Engineer: The target is the CCL2-like lectin domain-containing protein from Crepidotus variabilis.

Target sequence: MSKPTAGRYVIYSRVLSSTGQKLSLTYSGNQNEGLTITPLANTPKQMWVIKDSSSTTSYISPYTSSGDEVGWGAGPVVLPPGGYVWTLRGGDWGYTIQDGAKTAYWSVGNAAVNTKVSIGKDNGTLSRWIFEKA

Starting minibinder: MKRFEEMTPDERNQRLSNLVEELRRNPGSSEIVNILRSLMPVMDQDDLASLLGILLTALYVQGPSPEAAAVLRELIRETQRRLREIRRRQQ

Structure prediction before any mutation:
Amino acid sequence: MSKPTAGRYVIYSRVLSSTGQKLSLTYSGNQNEGLTITPLANTPKQMWVIKDSSSTTSYISPYTSSGDEVGWGAGPVVLPPGGYVWTLRGGDWGYTIQDGAKTAYWSVGNAAVNTKVSIGKDNGTLSRWIFEKA
Amino acid sequence: MKRFEEMTPDERNQRLSNLVEELRRNPGSSEIVNILRSLMPVMDQDDLASLLGILLTALYVQGPSPEAAAVLRELIRETQRRLREIRRRQQ
Repeated sequence: MSKPTAGRYVIYSRVLSSTGQKLSLTYSGNQNEGLTITPLANTPKQMWVIKDSSSTTSYISPYTSSGDEVGWGAGPVVLPPGGYVWTLRGGDWGYTIQDGAKTAYWSVGNAAVNTKVSIGKDNGTLSRWIFEKA
Repeated sequence: MKRFEEMTPDERNQRLSNLVEELRRNPGSSEIVNILRSLMPVMDQDDLASLLGILLTALYVQGPSPEAAAVLRELIRETQRRLREIRRRQQ
């Protein structure tokens, strides 16, 4: 179970919307605003750059602002570089995205368009993500 | 007790988790803060990443008192500074 190789990805929820759409991690373009899931459309704001930090952790940067990092606010948010690393681990339902100590998970409360991503307890398939090279 | 650098990664993670939990319960304790600061120079990149995750979980998931939040933010800033220093040396 290895982390994704460094590169550019779309990242979408394991769980499809009620209409069967893939719901992709989306940067609003504004720092400090929470990340959301929106229908996968391969827009620049749905693209993420994964960079190695250690054998088990990675930096995640928005493609539209690759000098910034996804860090932690009320959930994952784009921030200036701060050493924010994420543990990316593959499993049966896709990848989990956790902090460096694996204490909390990126998740959505519901597989619905515009749901904000939170960081908290493992929420099963709602805390699982698909990484596809873009 | 073992020295930090003699611990396994899991033991180090548990030690850091316990310290941060005690700090959250006792935010005015200079002793806990001083212990964490004394450990930072011997932490490798993985230790610092673990500490940052533990601190941020304490700050954003565990609902700390305002006094605890202030101390947690200070330690987060220090941890991030050290991580940035390591990243600079690798690039």

Analyst: Every structure and every effect on binding here is a computed prediction, not a measurement.

Engineer: With the starting design as the template, what does Q80I in helix 4 do?

Analyst: Predicted affinity decreases sharply. The binder's Q80 rests against target G82 and hydrogen bonds to its backbone and to target Y84. Isoleucine's side chain cannot make those bonds, which may be why the variant has no reliable placement on the target.

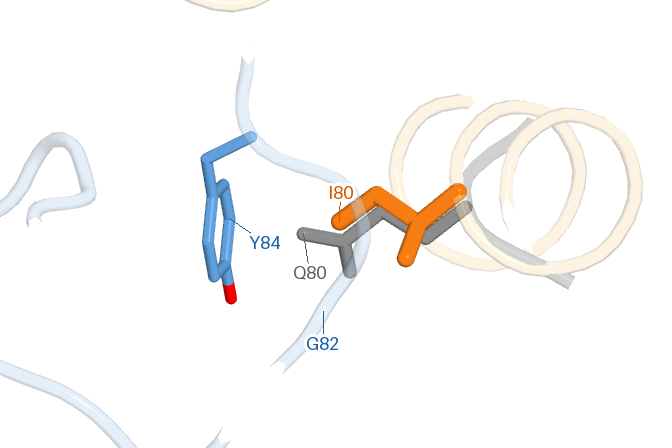
Q80I near target G82 and Y84, with the old side chain in gray, the new one in orange and target residues in blue. In every panel, a dashed line is a polar contact in that particular model; the description keeps to bonds found in a majority of the models.

Engineer: What about P9E, in helix 1?

Analyst: Predicted binding is weaker. Proline has no lasting contact with the target, and glutamate only grazes target K102. The opposite charges look compatible, so the contacts don't explain the decline.

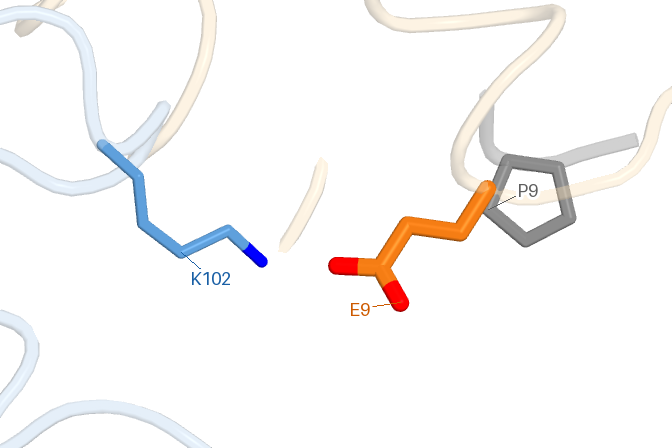
P9E with target K102.

Engineer: And A49S/S50K/L52P/Q90S?

Analyst: This is expected to be a much weaker binder, with no dependable bound arrangement. In the template's helix 3, A49 lies near target V85, S50 meets target A101 and L52 meets target Y84, while Q90 in helix 4 has no regular partner. Proline could disrupt the binding helix and lysine could crowd A101, but their effects can't be separated.

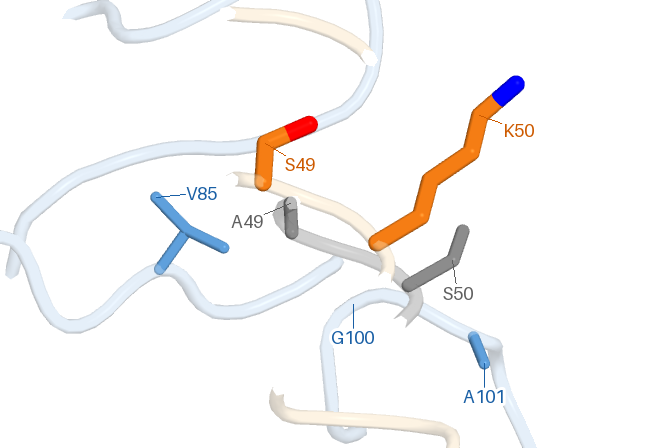
A49S and S50K with target V85, G100 and A101.

Engineer: How does Q45R/S50K/L56K/Y60G fare, all in helix 3?

Analyst: Predicted binding is far weaker, and the binder's position becomes uncertain. In the template, Q45 hydrogen bonds to target S53, S50 touches target A101, and L56 and Y60 both lie against target W72. Adding positive charges while stripping nonpolar surface from beside that tryptophan plausibly suits this largely uncharged patch poorly.

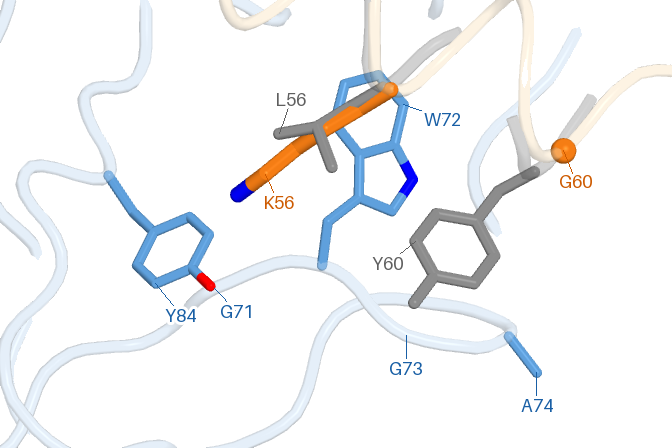
Y60G and L56K overlaid on the template's pose, near target W72, G73 and Y84.

Engineer: In the same helix, what happens with S50A/G53S/L56S/T57F?

Analyst: Predicted affinity increases greatly, and this variant becomes the template. Binder position 57 trades a hydrogen bond to target T103 for phenylalanine contact with target W72 and A104. The new S53 fits against target G100 and hydrogen bonds to its backbone, where glycine only skimmed the surface. The smaller S56 still meets W72 but loses target Y84, A50 lets go of target A101, and the unchanged A49 settles onto target V85. Aromatic packing and the backbone bond are plausible contributors, though no mutation is isolated.

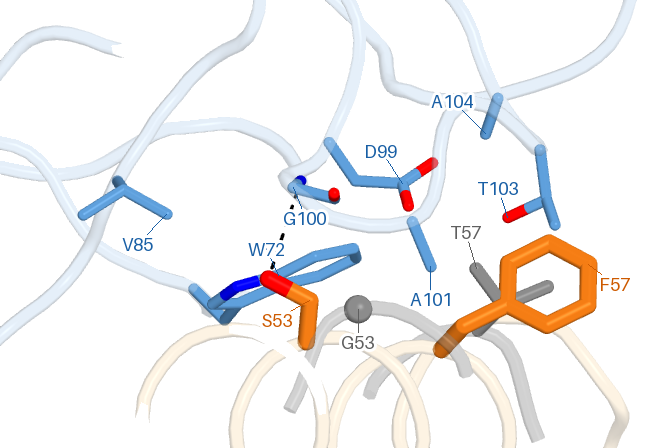
T57F and G53S with target W72, G100, T103 and A104.

Engineer: What does Y60F/Q80E/L83Q do to that template?

Analyst: It is expected to bind much more weakly, and no convincing complex emerges. Binder position 60, beside target W72 and G73, loses its hydroxyl, and position 83, near target G83, turns polar. Q80E removes the amide that can donate a hydrogen bond to the target's G82 backbone. Given Q80I, that is a reasonable suspect.

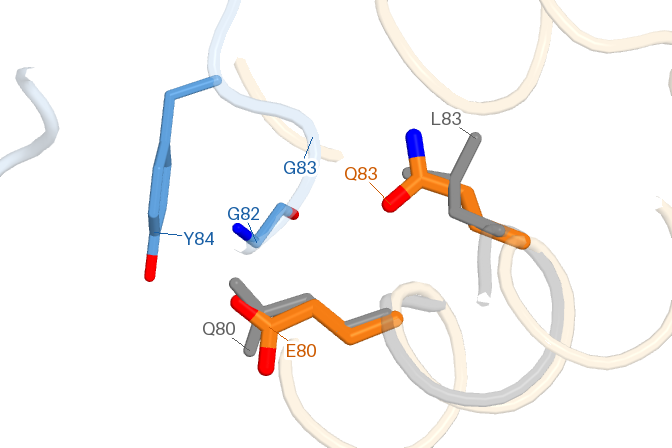
Q80E and L83Q overlaid on the template's pose, with target G82, G83 and Y84.

Engineer: And R87V alone, in helix 4?

Analyst: Predicted affinity drops steeply. The binder's R87 forms a salt bridge with target E69, and valine has neither the charge nor the reach to replace it. The variant lacks a well-defined binding position, suggesting that this pair helps anchor helix 4.

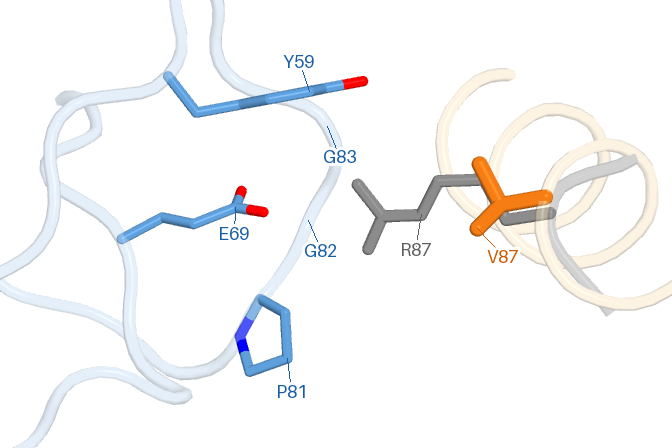
R87V overlaid on the template's pose, near target Y59 and E69.

Engineer: What about D46E, early in helix 3?

Analyst: Predicted binding is about the same, so the template keeps D46. Aspartate brushes target S53 and S54, while the longer glutamate makes fuller contact with S54. The charge is preserved, and the extra reach appears to add little.

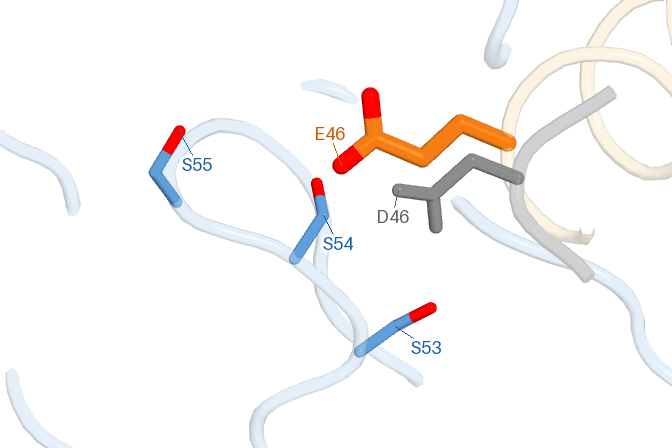
D46E with target S53, S54 and S55.

Engineer: How about Y60N, farther along that helix?

Analyst: Predicted binding is stronger, and Y60N joins the template. Asparagine lies against target W72 and G73, just as tyrosine does. A large ring seems unnecessary here, but the unchanged partners leave the gain unexplained.

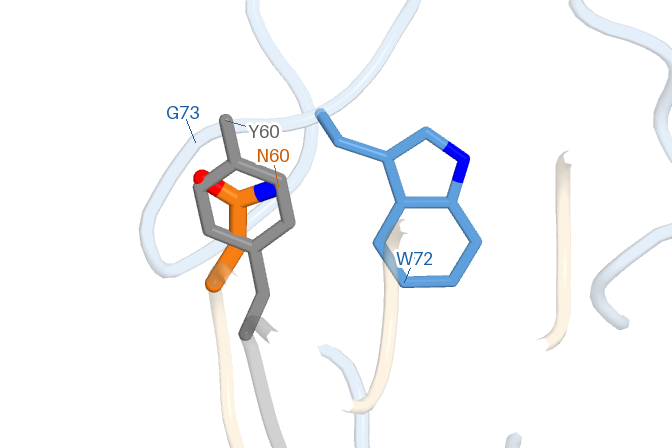
Y60N with target W72 and G73.

Engineer: What comes of Q45A/A50Q/F57W/V61M?

Analyst: A large decrease in predicted affinity, with no trustworthy docking arrangement. In this template's helix 3, Q45 lightly touches target S53 and Y59, A50 sits against target A101, and F57 and V61 both meet target W72. Enlarging the side chains at 50, 57 and 61 together may overfill a close-fitting surface.

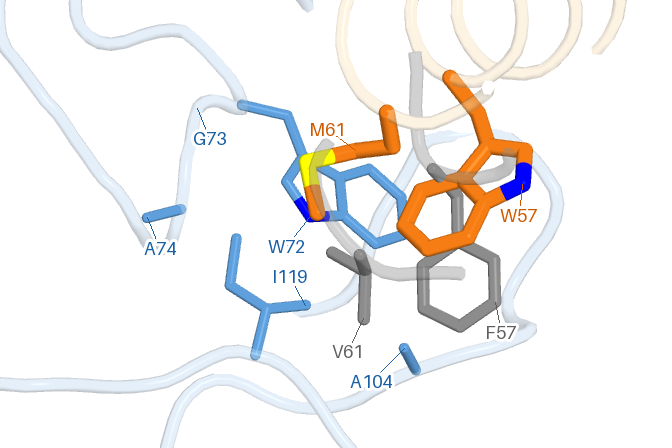
F57W and V61M with target W72, A104 and I119.

Engineer: And A49G/F57M/Q80R?

Analyst: Predicted binding is much weaker. The binder's M57 keeps target W72 and A104 and adds D99, but G49 hardly reaches target V85, and R80 loses glutamine's hydrogen bonds to target G82 and Y84. Binder L52 also leaves target G83. New contacts elsewhere, including a salt bridge from binder D10 to target K102, apparently don't compensate.

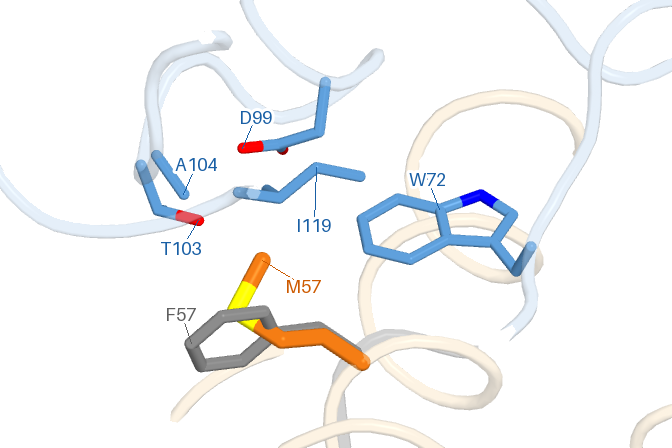
F57M with target W72, D99 and A104.

Engineer: What does R81A do, in helix 4?

Analyst: Predicted affinity is essentially unchanged, and the template stays as it is. Neither arginine nor alanine holds a contact with the target. Consecutive helical residues point in different directions, which may explain this tolerance right beside the binder's Q80.

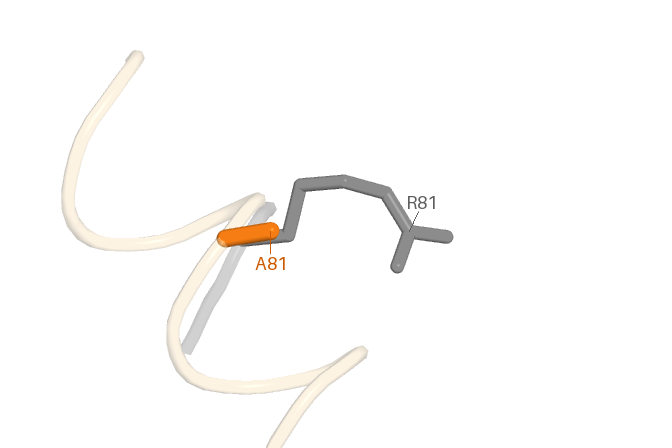
R81A, with no target residue close enough to be drawn.

Engineer: And D46N?

Analyst: The variant is expected to be a far weaker binder, and it can't be placed with confidence. Asparagine is about aspartate's size but neutral, so the tolerance for glutamate suggests that negative charge matters. Yet binder D46 only grazes target S54, and the contacts don't account for so large a loss.

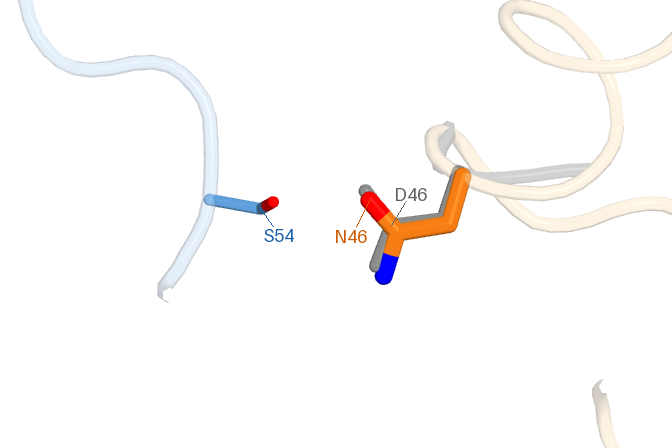
D46N overlaid on the template's pose, with target S54.

Engineer: How does I54L in helix 3 compare?

Analyst: Predicted binding holds roughly level, and I54 stays. Both side chains rest on target A101, whose methyl group seems equally well served by either nonpolar shape.

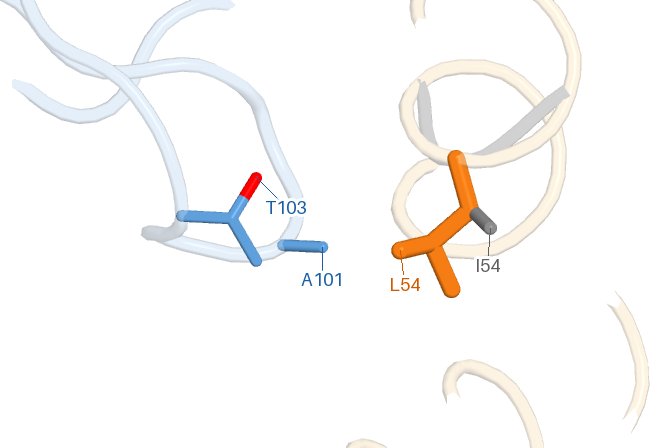
I54L with target A101 and T103.

Engineer: What about L52H/S53G/N60Y?

Analyst: There is little change in predicted affinity, so none is carried forward. The binder's H52 keeps target Y84 but loses G83, G53 gives up the bond to target G100, and Y60 retains target W72 and G73. Elsewhere, binder A49 leaves target V85, while D46 gains a hydrogen bond to target S54, and Q80 and R84 gain contact with target Y84 and G82, respectively. These shifts may offset each other, and in this combination the binder can do without S53 and N60.

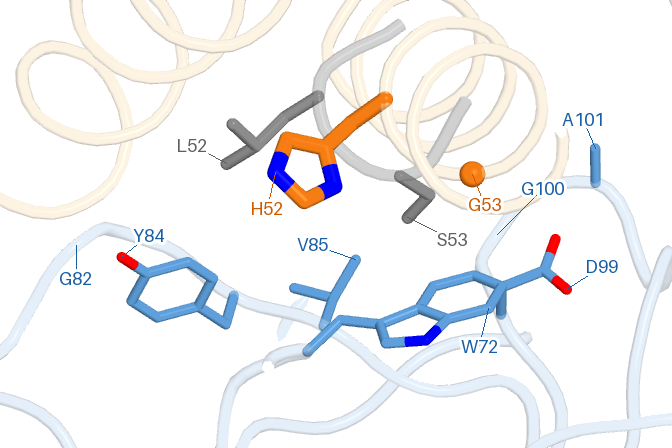
S53G and L52H with target W72, Y84, D99 and G100.

Engineer: And D46A/S53Y/I54Y/S56V?

Analyst: Predicted affinity falls heavily, leaving no clear binding mode. The template's S53 fits against target D99 and G100, I54 against target A101, and S56 against target W72. Tyrosines may be too bulky for that target loop, but the variant also loses the charge at binder position 46, so the cause is ambiguous.

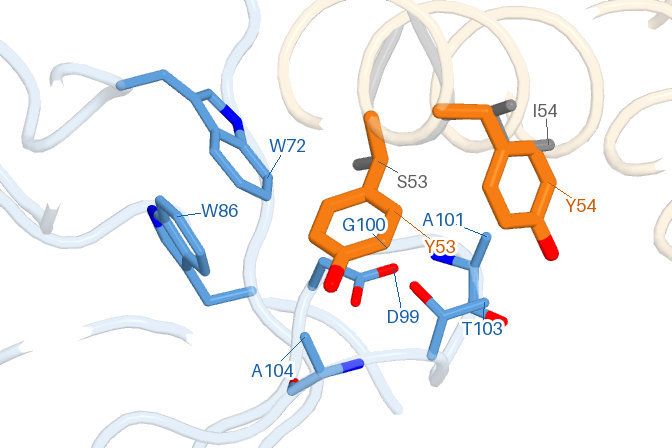
S53Y and I54Y overlaid on the template's pose, near target D99, G100 and A101.

Engineer: What is the result for A49L/F57V/Q80F?

Analyst: Much weaker predicted binding, with the complex poorly defined. Leucine adds bulk where binder A49 meets target V85, valine removes the ring lying against target W72 and A104, and phenylalanine can't reproduce Q80's hydrogen bonds to target G82 and Y84. Any of these could contribute.

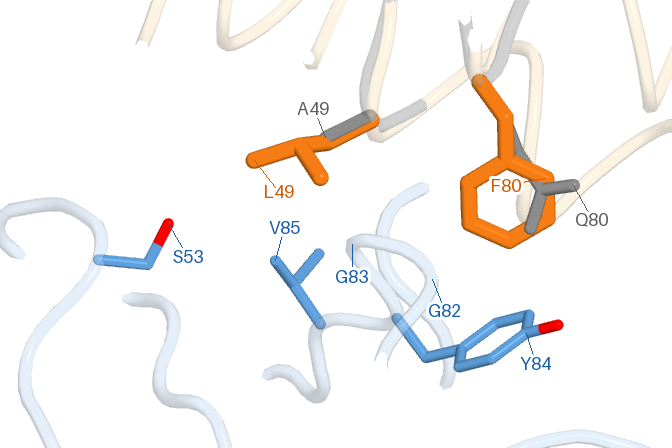
Q80F and A49L overlaid on the template's pose, near target G82, Y84 and V85.

Engineer: How about N13V/V61N/R81A?

Analyst: This is expected to be a stronger binder, and all three mutations enter the template. Where binder V61 simply touches target W72, asparagine hydrogen bonds to it and to the backbone of target I119. Position 13 in helix 1 only brushes target A101 either way, and position 81 still has no regular partner. The new bonds are the likeliest explanation, especially as R81A alone is neutral, but V61N isn't isolated.

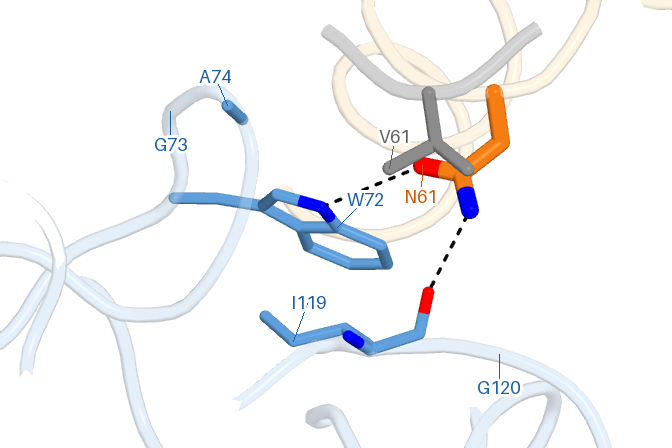
V61N with target W72 and I119.

Engineer: And V13P/L52F/L83V?

Analyst: Predicted affinity decreases greatly, and no credible placement is found, so the template stands. The binder's L52 nestles against target G83 and Y84, and L83 also meets G83. Phenylalanine may crowd that loop, valine may fall short of it, and proline may distort helix 1.

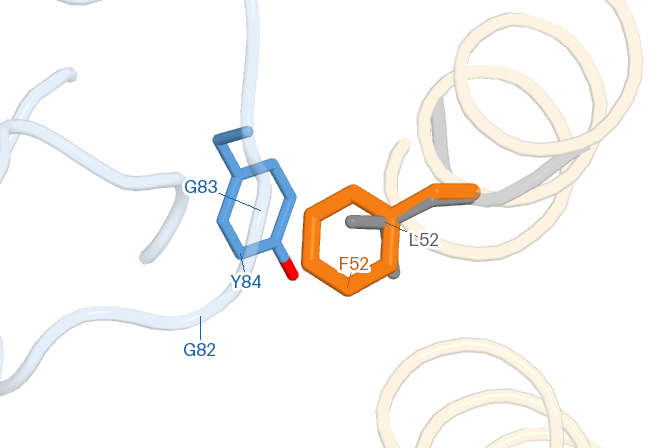
L52F overlaid on the template's pose, with target G82, G83 and Y84.

Engineer: Which design is best overall?

Analyst: The current template, carrying N13V/S50A/G53S/L56S/T57F/Y60N/V61N/R81A. Its predicted binding is far stronger than the starting design's, and its interface is modelled with confidence.

Final sequence: MKRFEEMTPDERVQRLSNLVEELRRNPGSSEIVNILRSLMPVMDQDDLAALLSILSFALNNQGPSPEAAAVLRELIRETQARLREIRRRQQ

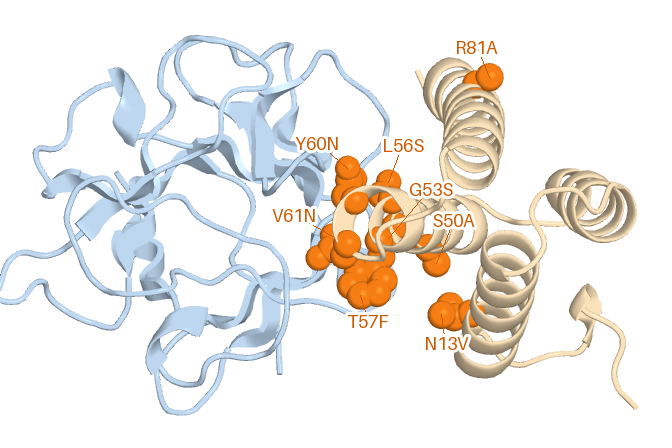
The final complex, with the target in pale blue, the binder in pale orange and side chains that differ from the start as orange spheres.

Engineer: What does this target want from a binder?

Analyst: The predictions favor an interface carried by helices 3 and 4. On helix 4, single mutations give the clearest evidence: keep glutamine at 80 to hydrogen bond to the target's G82 backbone, and arginine at 87 to pair with target E69. Between them, leucine at 83 covers target G83.

On helix 3, they favor small side chains at 49, 50 and 53, facing target V85 and the D99 to A101 loop, with leucine at 52 against target Y84 and isoleucine or leucine at 54 against A101. Around target W72, the preferred set is serine at 56, phenylalanine at 57 and asparagines at 60 and 61, which in the final design hydrogen bond to the target backbone at W72 and I119, respectively. Most of these preferences come from combined mutations, and positions 52, 53 and 60 accept an alternative set. Position 46 favors aspartate or glutamate, for reasons the contacts don't reveal.

The predictions argue against replacing the binder's Q80 or R87, neutralizing position 46 or putting glutamate at 9. Less directly, they disfavor prolines within the helices and bulky or positively charged side chains where helix 3 fits closely against the target.